The target is a Brix domain-containing ribosome biogenesis protein from Euryarchaeota. Its binding site spans a helix, several strands and their adjoining loops, and mixes charged side chains with hydrophobic patches.

Target sequence: MTLVTTSRRSTLATRSIAKDLAFATGAGYLSRGKHGLREISDEHDLFIVFEQQRAGILMTLYREGEPCLMRIIKKHDTGVREGHLYRGIRTSDHELGGILEGTCTVDYLDHNDLVLAFDGPQKRCMTLILGRVLDDA

Starting design, an 89-residue minibinder: MKRVLKLSEDTEFVATVNILQVHVKVKHKGKRQIAAIPQPDPENGKIEKEVVEEAKKELEGIFKDFKLPEEEYQKALKFLDEVIKEFEQ

In silico complex, binder last:
Amino acid sequence: MTLVTTSRRSTLATRSIAKDLAFATGAGYLSRGKHGLREISDEHDLFIVFEQQRAGILMTLYREGEPCLMRIIKKHDTGVREGHLYRGIRTSDHELGGILEGTCTVDYLDHNDLVLAFDGPQKRCMTLILGRVLDDA
Amino acid sequence: MKRVLKLSEDTEFVATVNILQVHVKVKHKGKRQIAAIPQPDPENGKIEKEVVEEAKKELEGIFKDFKLPEEEYQKALKFLDEVIKEFEQ
């Protein structure tokens, strides 16, 4: 089962994004508190960590314990959903969508920016604008 | 930058180093543990000493948890130093 969590020193905004993504995708949510990544990696083939950084909130997807996708959340917008709850994600990010297709419904958007949209509980809806992080290692 | 070291038939060490983090993974007998140490300044071309020291501390914990030989831990430390040096070139 997929797990979503944050770094230990997360902001309220970072935790809110992580919780709503877990809700939308049917993933588990782990409050980090005292938990380290060592305990998480063996129990979850896919997990997602959100971490506040200077450039924005970093979203890292891990597969089999290794980072497989990294994105900076440049902007996030929380709104009120007017329609029915949508389970899954909507995204223009085909790399992200491809990874998540195995865990939840993915609808692809046609958009100039990398967008990730999903519904949270209590009529919340969230839209993230993502930036690519170049892996120049 | 990802580099793999086979420590034994049952044990593999993977180091992944980039501008955002130093990531270490040990796979032992079908189980895995990891640590990811974020870089405080991703625009720096060097891995900060504090990041390297924390990565090594986490790696020590992983080797202790798996009860792996000290010799293999020392090989992994040397390998991590080499990967970091290669990244900084």
């Amino acid at each position: 089962m997929t797990l979503v969590t944050t770094s230990r020193r997360s902001t309220l905004a970072t935790r809110s994004i992580a919780k709503d993504l877990a809700f939308a995708t049917g993933a588990g949510y782990l409050s980090r508190g005292k938990h380290g990544l060592r305990e998480i990696s063996d129990e979850h083939d896919l997990f997602i960590v959100f971490e506040q950084q200077r450039a924005g909130i970093l979203m890292t997807l891990y597969r089999e314990g290794e980072p497989c996708l990294m994105r900076i959340i440049k902007k996030h917008d929380t709104g009120v959903r007017e329609g029915h709850l949508y389970r899954g994600i909507r995204t223009s990010d085909h790399e992200l969508g491809g990874i998540l297709e195995g865990t939840c419904t993915v609808d692809y958007l046609d958009h100039n920016d990398l967008v990730l949209a999903f519904d949270g509980p209590q009529k919340r809806c969230m839209t993230l604008i993502l930036g690519r992080v170049l892996d120049d290692a | 930058m990802k580099r793999v070291l086979k420590l034994s038939e049952d044990t593999e060490f993977v180091a992944t180093v980039n501008i955002l983090q130093v990531h270490v993974k040990v796979k032992h007998k079908g189980k895995r543990q990891i640590a990811a140490i974020p870089q405080p300044d991703p625009e720096n071309g060097k891995i900060e000493k504090e990041v390297v020291e924390e990565a090594k501390k986490e790696l020590e914990g992983i080797f202790k948890d798996f009860k792996l030989p000290e010799e293999e831990y020392q090989k992994a430390l040397k390998f991590l130093d080499e990967v970091i040096k290669e990244f900084e070139q």

At the outset, the binder's fourth strand runs past the target's helix, with binder Ile34 against target Leu37, Phe47 and Tyr62. The binder's first helix meets target Arg38, and its third strand lies by the target's Glu64 to Pro67 stretch. All structures and binding effects here are model predictions, and experiments might show something different.

## Variant 1: N18E

N18E is predicted to be severely damaging. Binder Asn18, on the second strand, only grazes target Met70, yet with glutamate the complex can no longer be modelled with confidence. A negative charge may sit poorly beside this hydrophobic patch, though so faint a contact explains little.

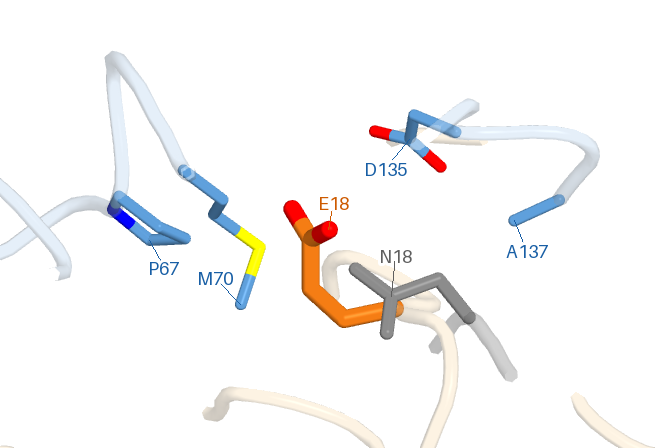
N18E laid onto the earlier design's pose near target Pro67, Met70 and Asp135, with the old side chain gray, the new one orange and target residues blue. Dashes in these pictures mark polar contacts in a single prediction; the text follows the consensus of the predictions, so the two can differ.

## Variant 2: G61E

G61E, in the binder's first helix, is predicted to be tolerated, with essentially no change. The glycine's backbone hydrogen bonds to target Arg38, whereas the glutamate merely brushes that residue. An opposite charge nearby does not guarantee a salt bridge, and the starting design is kept.

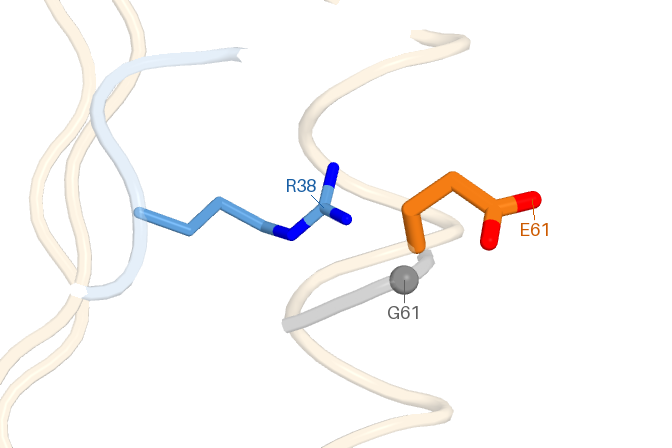
G61E beside target Arg38.

## Variant 3: T16I and P40E

Together, T16I and P40E are predicted to be advantageous. On the binder's second strand, Thr16 hardly reaches target Pro67, while isoleucine rests against both Glu66 and Pro67. Binder loop position 40 gives up a faint contact with target Arg54, and binder Leu20 gains target Leu134. Better nonpolar packing is a plausible cause, although the mutations cannot be credited separately. Both are carried forward.

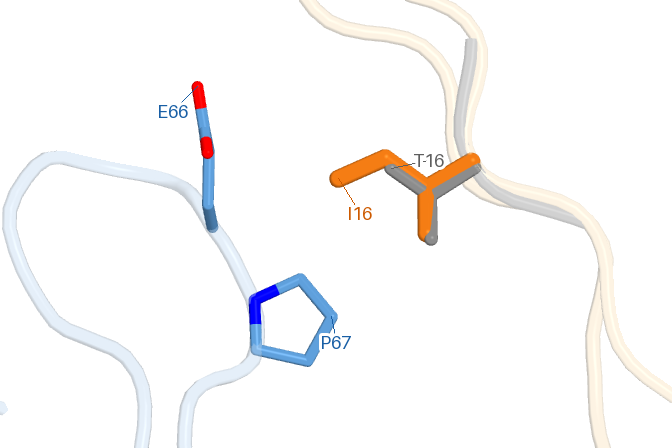
T16I beside target Glu66 and Pro67.

## Variant 4: A55I

The prediction for A55I is damaging. Neither side chain at this position in the binder's first helix keeps contact with the target, and binder Ile34 even gains contact with target Phe47. The interface does not explain the loss; a β-branched residue may suit the helix less well than alanine.

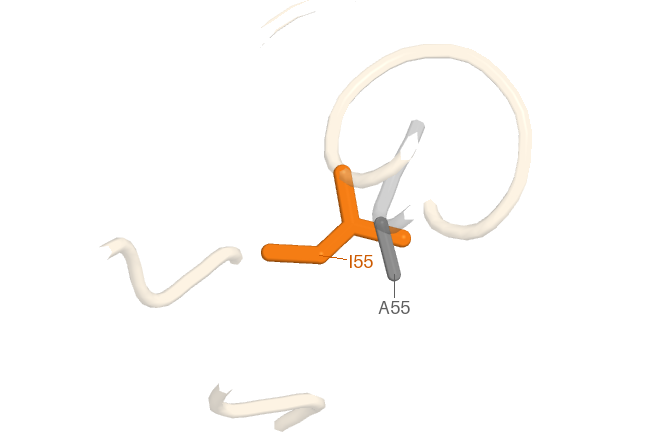
A55I, with no target residue close enough to be drawn.

## Variant 5: K31Y, Q33G and E58R

Combining K31Y, Q33G and E58R is predicted to be highly damaging, and leaves no reliable model of the complex. Beforehand, binder Lys31 skims target Asp42, while binder Gln33 lies against target Arg38 and binder Glu58 forms a salt bridge with it. Arginine at 58 could repel that partner, and glycine could loosen the fourth strand.

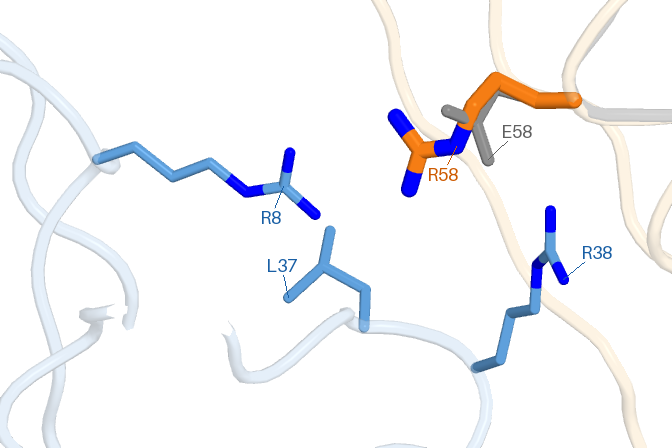
E58R laid onto the earlier design's pose near target Arg8, Leu37 and Arg38.

## Variant 6: P38K

P38K is predicted to be strongly advantageous. The proline, on the binder's fourth strand, simply rests against target Glu51. Lysine forms a salt bridge with Glu51, hydrogen bonds to target Tyr62 and lies along target Leu58 and Met70. It appears to suit this mixed surface because a hydrocarbon stem carries its charged tip. Binder Glu40 also gains a hydrogen bond to the backbone of target Arg54. This becomes the best design so far.

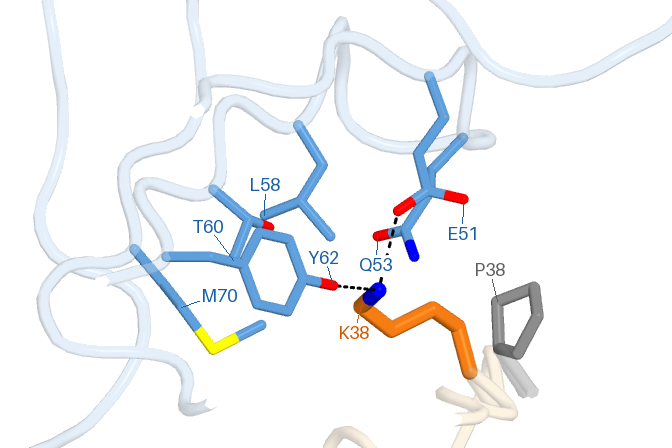
P38K among target Glu51, Leu58, Tyr62 and Met70.

## Variant 7: H23V, R32Y and E40I

The set H23V, R32Y and E40I is predicted to be very damaging. On the binder's third strand, Val23 keeps target Pro67 but loses the histidine's contact with Tyr62 and its hydrogen bond to the Gly65 backbone. Binder Tyr32 still makes hydrogen bonds but cannot replace arginine's salt bridge to target Asp45, and binder Ile40 lets go of target Gln53 and Arg54. Any of these losses could contribute.

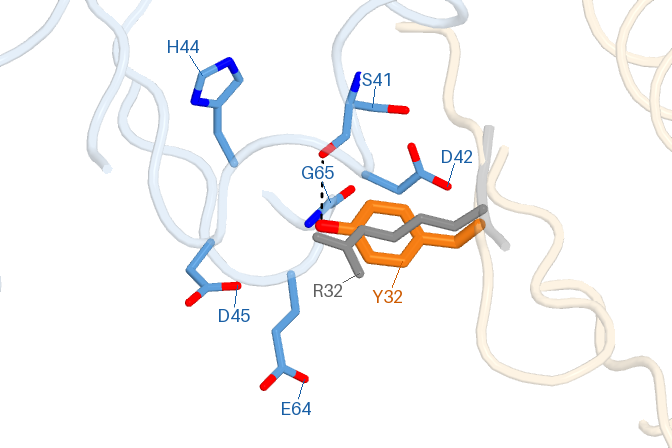
R32Y near target Ser41, Asp42, Asp45 and Gly65.

## Variant 8: K25I, E40D and D65N

K25I, E40D and D65N together are also predicted to be severely damaging. Binder Lys25, on the third strand, loses its salt bridge to target Glu66 and its hydrogen bond to the Glu64 backbone. Neutral Asn65 gives up the binder's ionic link from that position to target Arg38, and the shorter Asp40 scarcely reaches target Arg54. New hydrogen bonds from binder Gln21 and His23 evidently do not compensate.

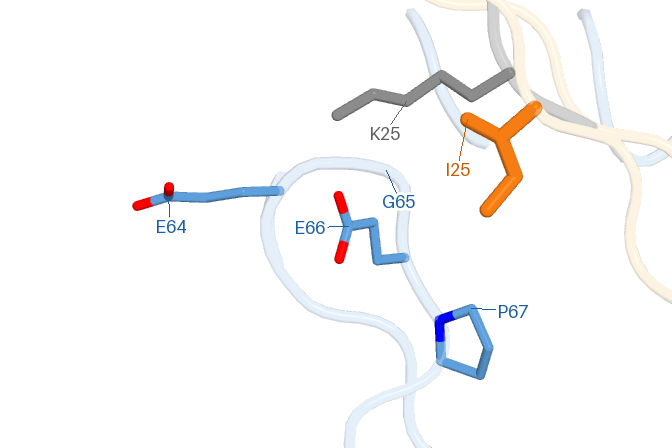
K25I beside target Glu64, Gly65 and Glu66.

## Variant 9: K2E, H23R and E58M

With K2E, H23R and E58M, the predicted effect is heavily damaging, and the binder's placement becomes uncertain. Binder Lys2, on the first strand, normally pairs with target Glu66, which glutamate would be expected to repel. Methionine at binder position 58 cannot form a salt bridge with target Arg38, and arginine may fit poorly where binder His23 lies against target Tyr62 and Pro67.

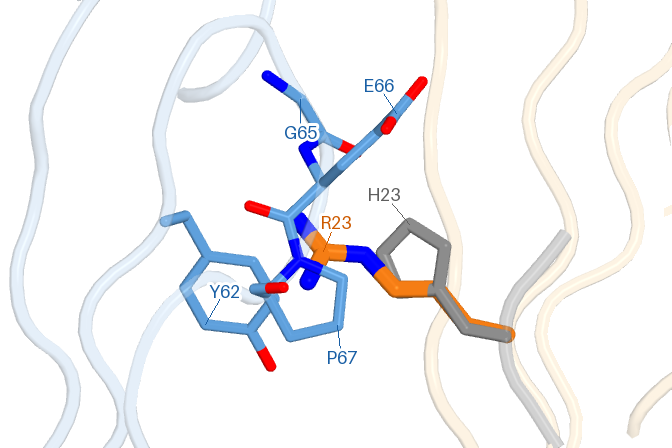
H23R laid onto the earlier design's pose near target Tyr62, Gly65 and Pro67.

## Variant 10: Q21Y and E40P

Pairing Q21Y with E40P is predicted to be strongly damaging. Binder Gln21, on the third strand, has only faint contacts, whereas tyrosine hydrogen bonds to target Glu51 and covers Leu58 and Met70. However, binder Lys38 loses target Leu58 and Tyr62, and binder Pro40 releases target Gln53 and Arg54. The ring may compete with the lysine for the same surface.

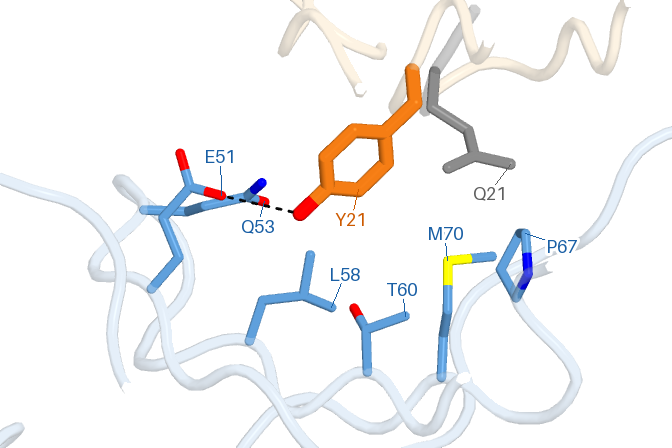
Q21Y near target Glu51, Leu58 and Met70.

## Variant 11: L20A

L20A is predicted to be very damaging. The leucine reaches from a binder loop to target Met70, Val133 and Leu134, while alanine reaches only Met70. Binder Glu40 also loses target Gln53 and Arg54. In this design, the larger hydrophobic side chain seems to help seat the binder.

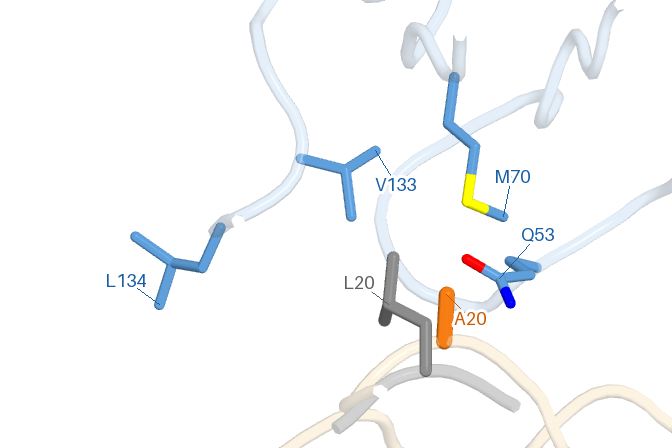
L20A beside target Met70, Val133 and Leu134.

## Variant 12: I16V, N18D and K25V

I16V, N18D and K25V are jointly predicted to be highly damaging. Binder Val16 keeps target Pro67 but loses Glu66, and binder position 18 shifts from target Leu134 to Met70 as it turns acidic. Binder Val25 lacks the lysine's bonds to target Glu66 and the Glu64 backbone. The result echoes earlier variants with an acid at 18 or no lysine at 25, without separating the causes.

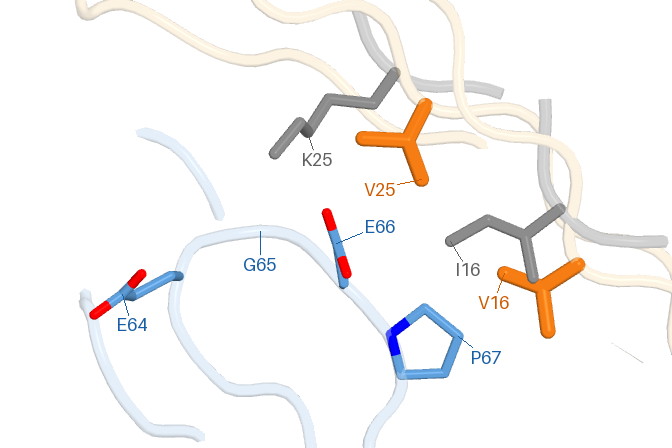
K25V and I16V along target Glu64, Gly65, Glu66 and Pro67.

## Variant 13: E40P and E58K

For E40P with E58K, the prediction is severely damaging, and no dependable binding arrangement emerges. Proline removes the binder side chain that meets target Gln53 and Arg54. Lysine at binder position 58 puts a positive charge opposite target Arg38, probably turning attraction into repulsion.

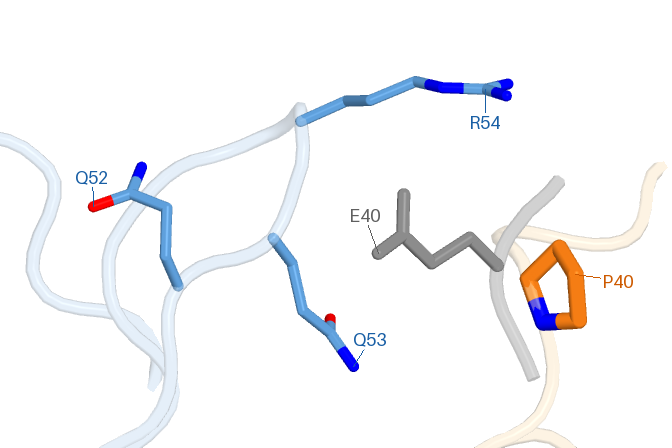
E40P laid onto the earlier design's pose near target Gln53 and Arg54.

## Variant 14: Y73L

Y73L, in the binder's second helix, is predicted to be strongly damaging. Neither residue makes lasting contact with the target, yet binder Lys38 loses target Tyr62 and Met70. The effect is presumably indirect, with tyrosine supporting the fold that positions the binding strands.

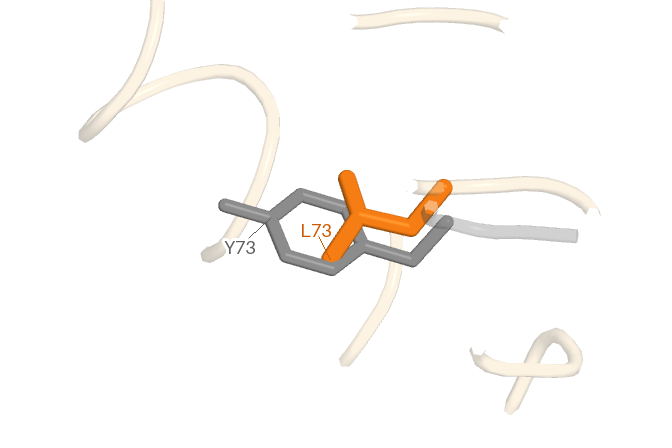
Y73L, with no target residue near enough to be drawn.

## Variant 15: I16V, R32N and G61K

The combination of I16V, R32N and G61K is predicted to be heavily damaging. Binder Val16 again loses target Glu66. Short, neutral Asn32 gives up the arginine's salt bridge to target Asp45 and the hydrogen bonds with Ser41 and Asp42. Binder Lys61 makes no stable contact, and its neighbor Ile62 loses target Arg38, perhaps because the added positive charge is unwelcome there.

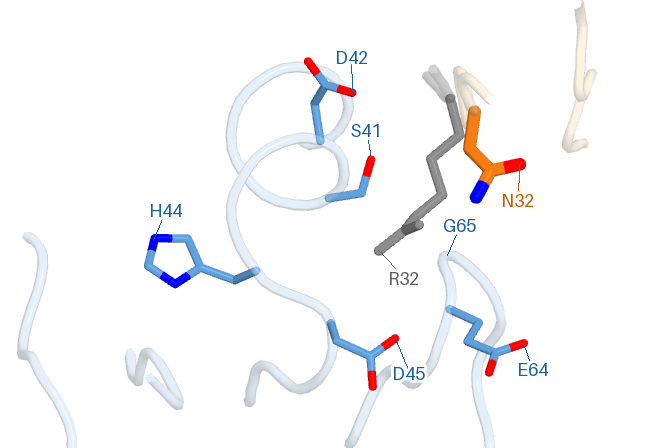
R32N near target Ser41, Asp42, Asp45 and Glu64.

## Variant 16: L20A, K31H and E43K

Made together, L20A, K31H and E43K are predicted to be advantageous. Binder Ala20 again loses target Val133 and Leu134. On the fourth strand, binder His31 keeps the lysine's contact with target Asp42 and adds a hydrogen bond, while binder loop position 43 stays clear of the target. Since L20A alone is very damaging in the predictions, one or both companions apparently offset it, though the contacts explain this only partly. All three are carried forward.

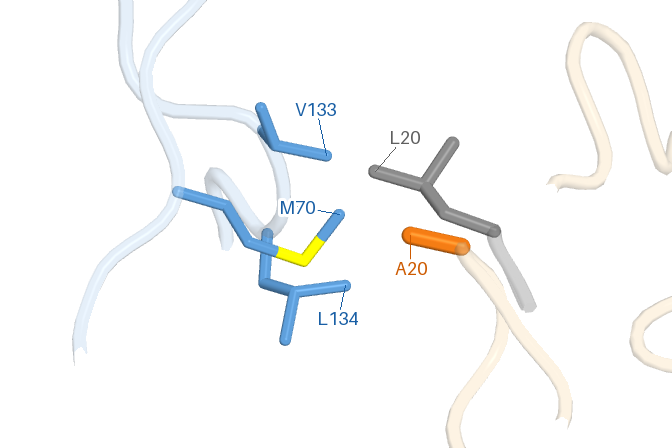
L20A near target Met70, Val133 and Leu134.

## Variant 17: E58I

E58I is predicted to be severely damaging relative to the best design so far. It removes the salt bridge between binder Glu58 and target Arg38, and the complex is no longer confidently modelled. Arginine, methionine and lysine here accompany the same result, but this variant isolates the position, suggesting that the acid itself matters.

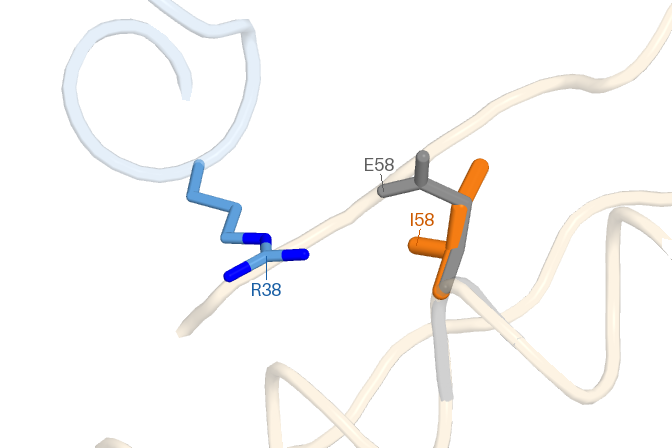
E58I laid onto the earlier design's pose beside target Arg38.

## What the target favors

The best design overall is variant 16, carrying T16I, L20A, K31H, P38K, P40E and E43K. Its interface is confidently modelled, and it is predicted to bind far better than the starting design.

Final sequence: MKRVLKLSEDTEFVAIVNIAQVHVKVKHKGHRQIAAIKQEDPKNGKIEKEVVEEAKKELEGIFKDFKLPEEEYQKALKFLDEVIKEFEQ

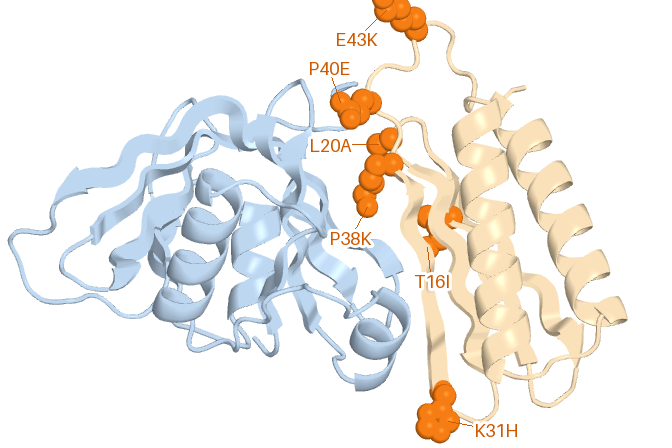
The final complex, with the target pale blue, the binder pale orange and side chains that differ from the start as orange spheres.

The predictions favor charges matched to specific partners. The clearest cases are binder Glu58 against target Arg38, and binder Lys38 reaching target Glu51 and Tyr62 across Leu58 and Met70. Combined mutations give less direct support for binder Lys2 and Lys25 at target Glu66, Arg32 at target Asp45, Asp65 at target Arg38, and Glu40 at target Gln53 and Arg54. Binder His23 and His31 add hydrogen bonds to target Gly65 and Asp42.

Hydrophobic contact comes from binder Ile16 at target Pro67 and from Ile34, never varied, at target Leu37 and Tyr62. Binder position 20 favors leucine over alanine when changed alone, with alanine accepted alongside His31 and Lys43.

The predictions disfavor an acid at binder position 18, loss of the acid at 58 and, more tentatively, a bulky ring at 21 beside Lys38. They also favor keeping binder Ala55 and Tyr73, which appear to matter without touching the target.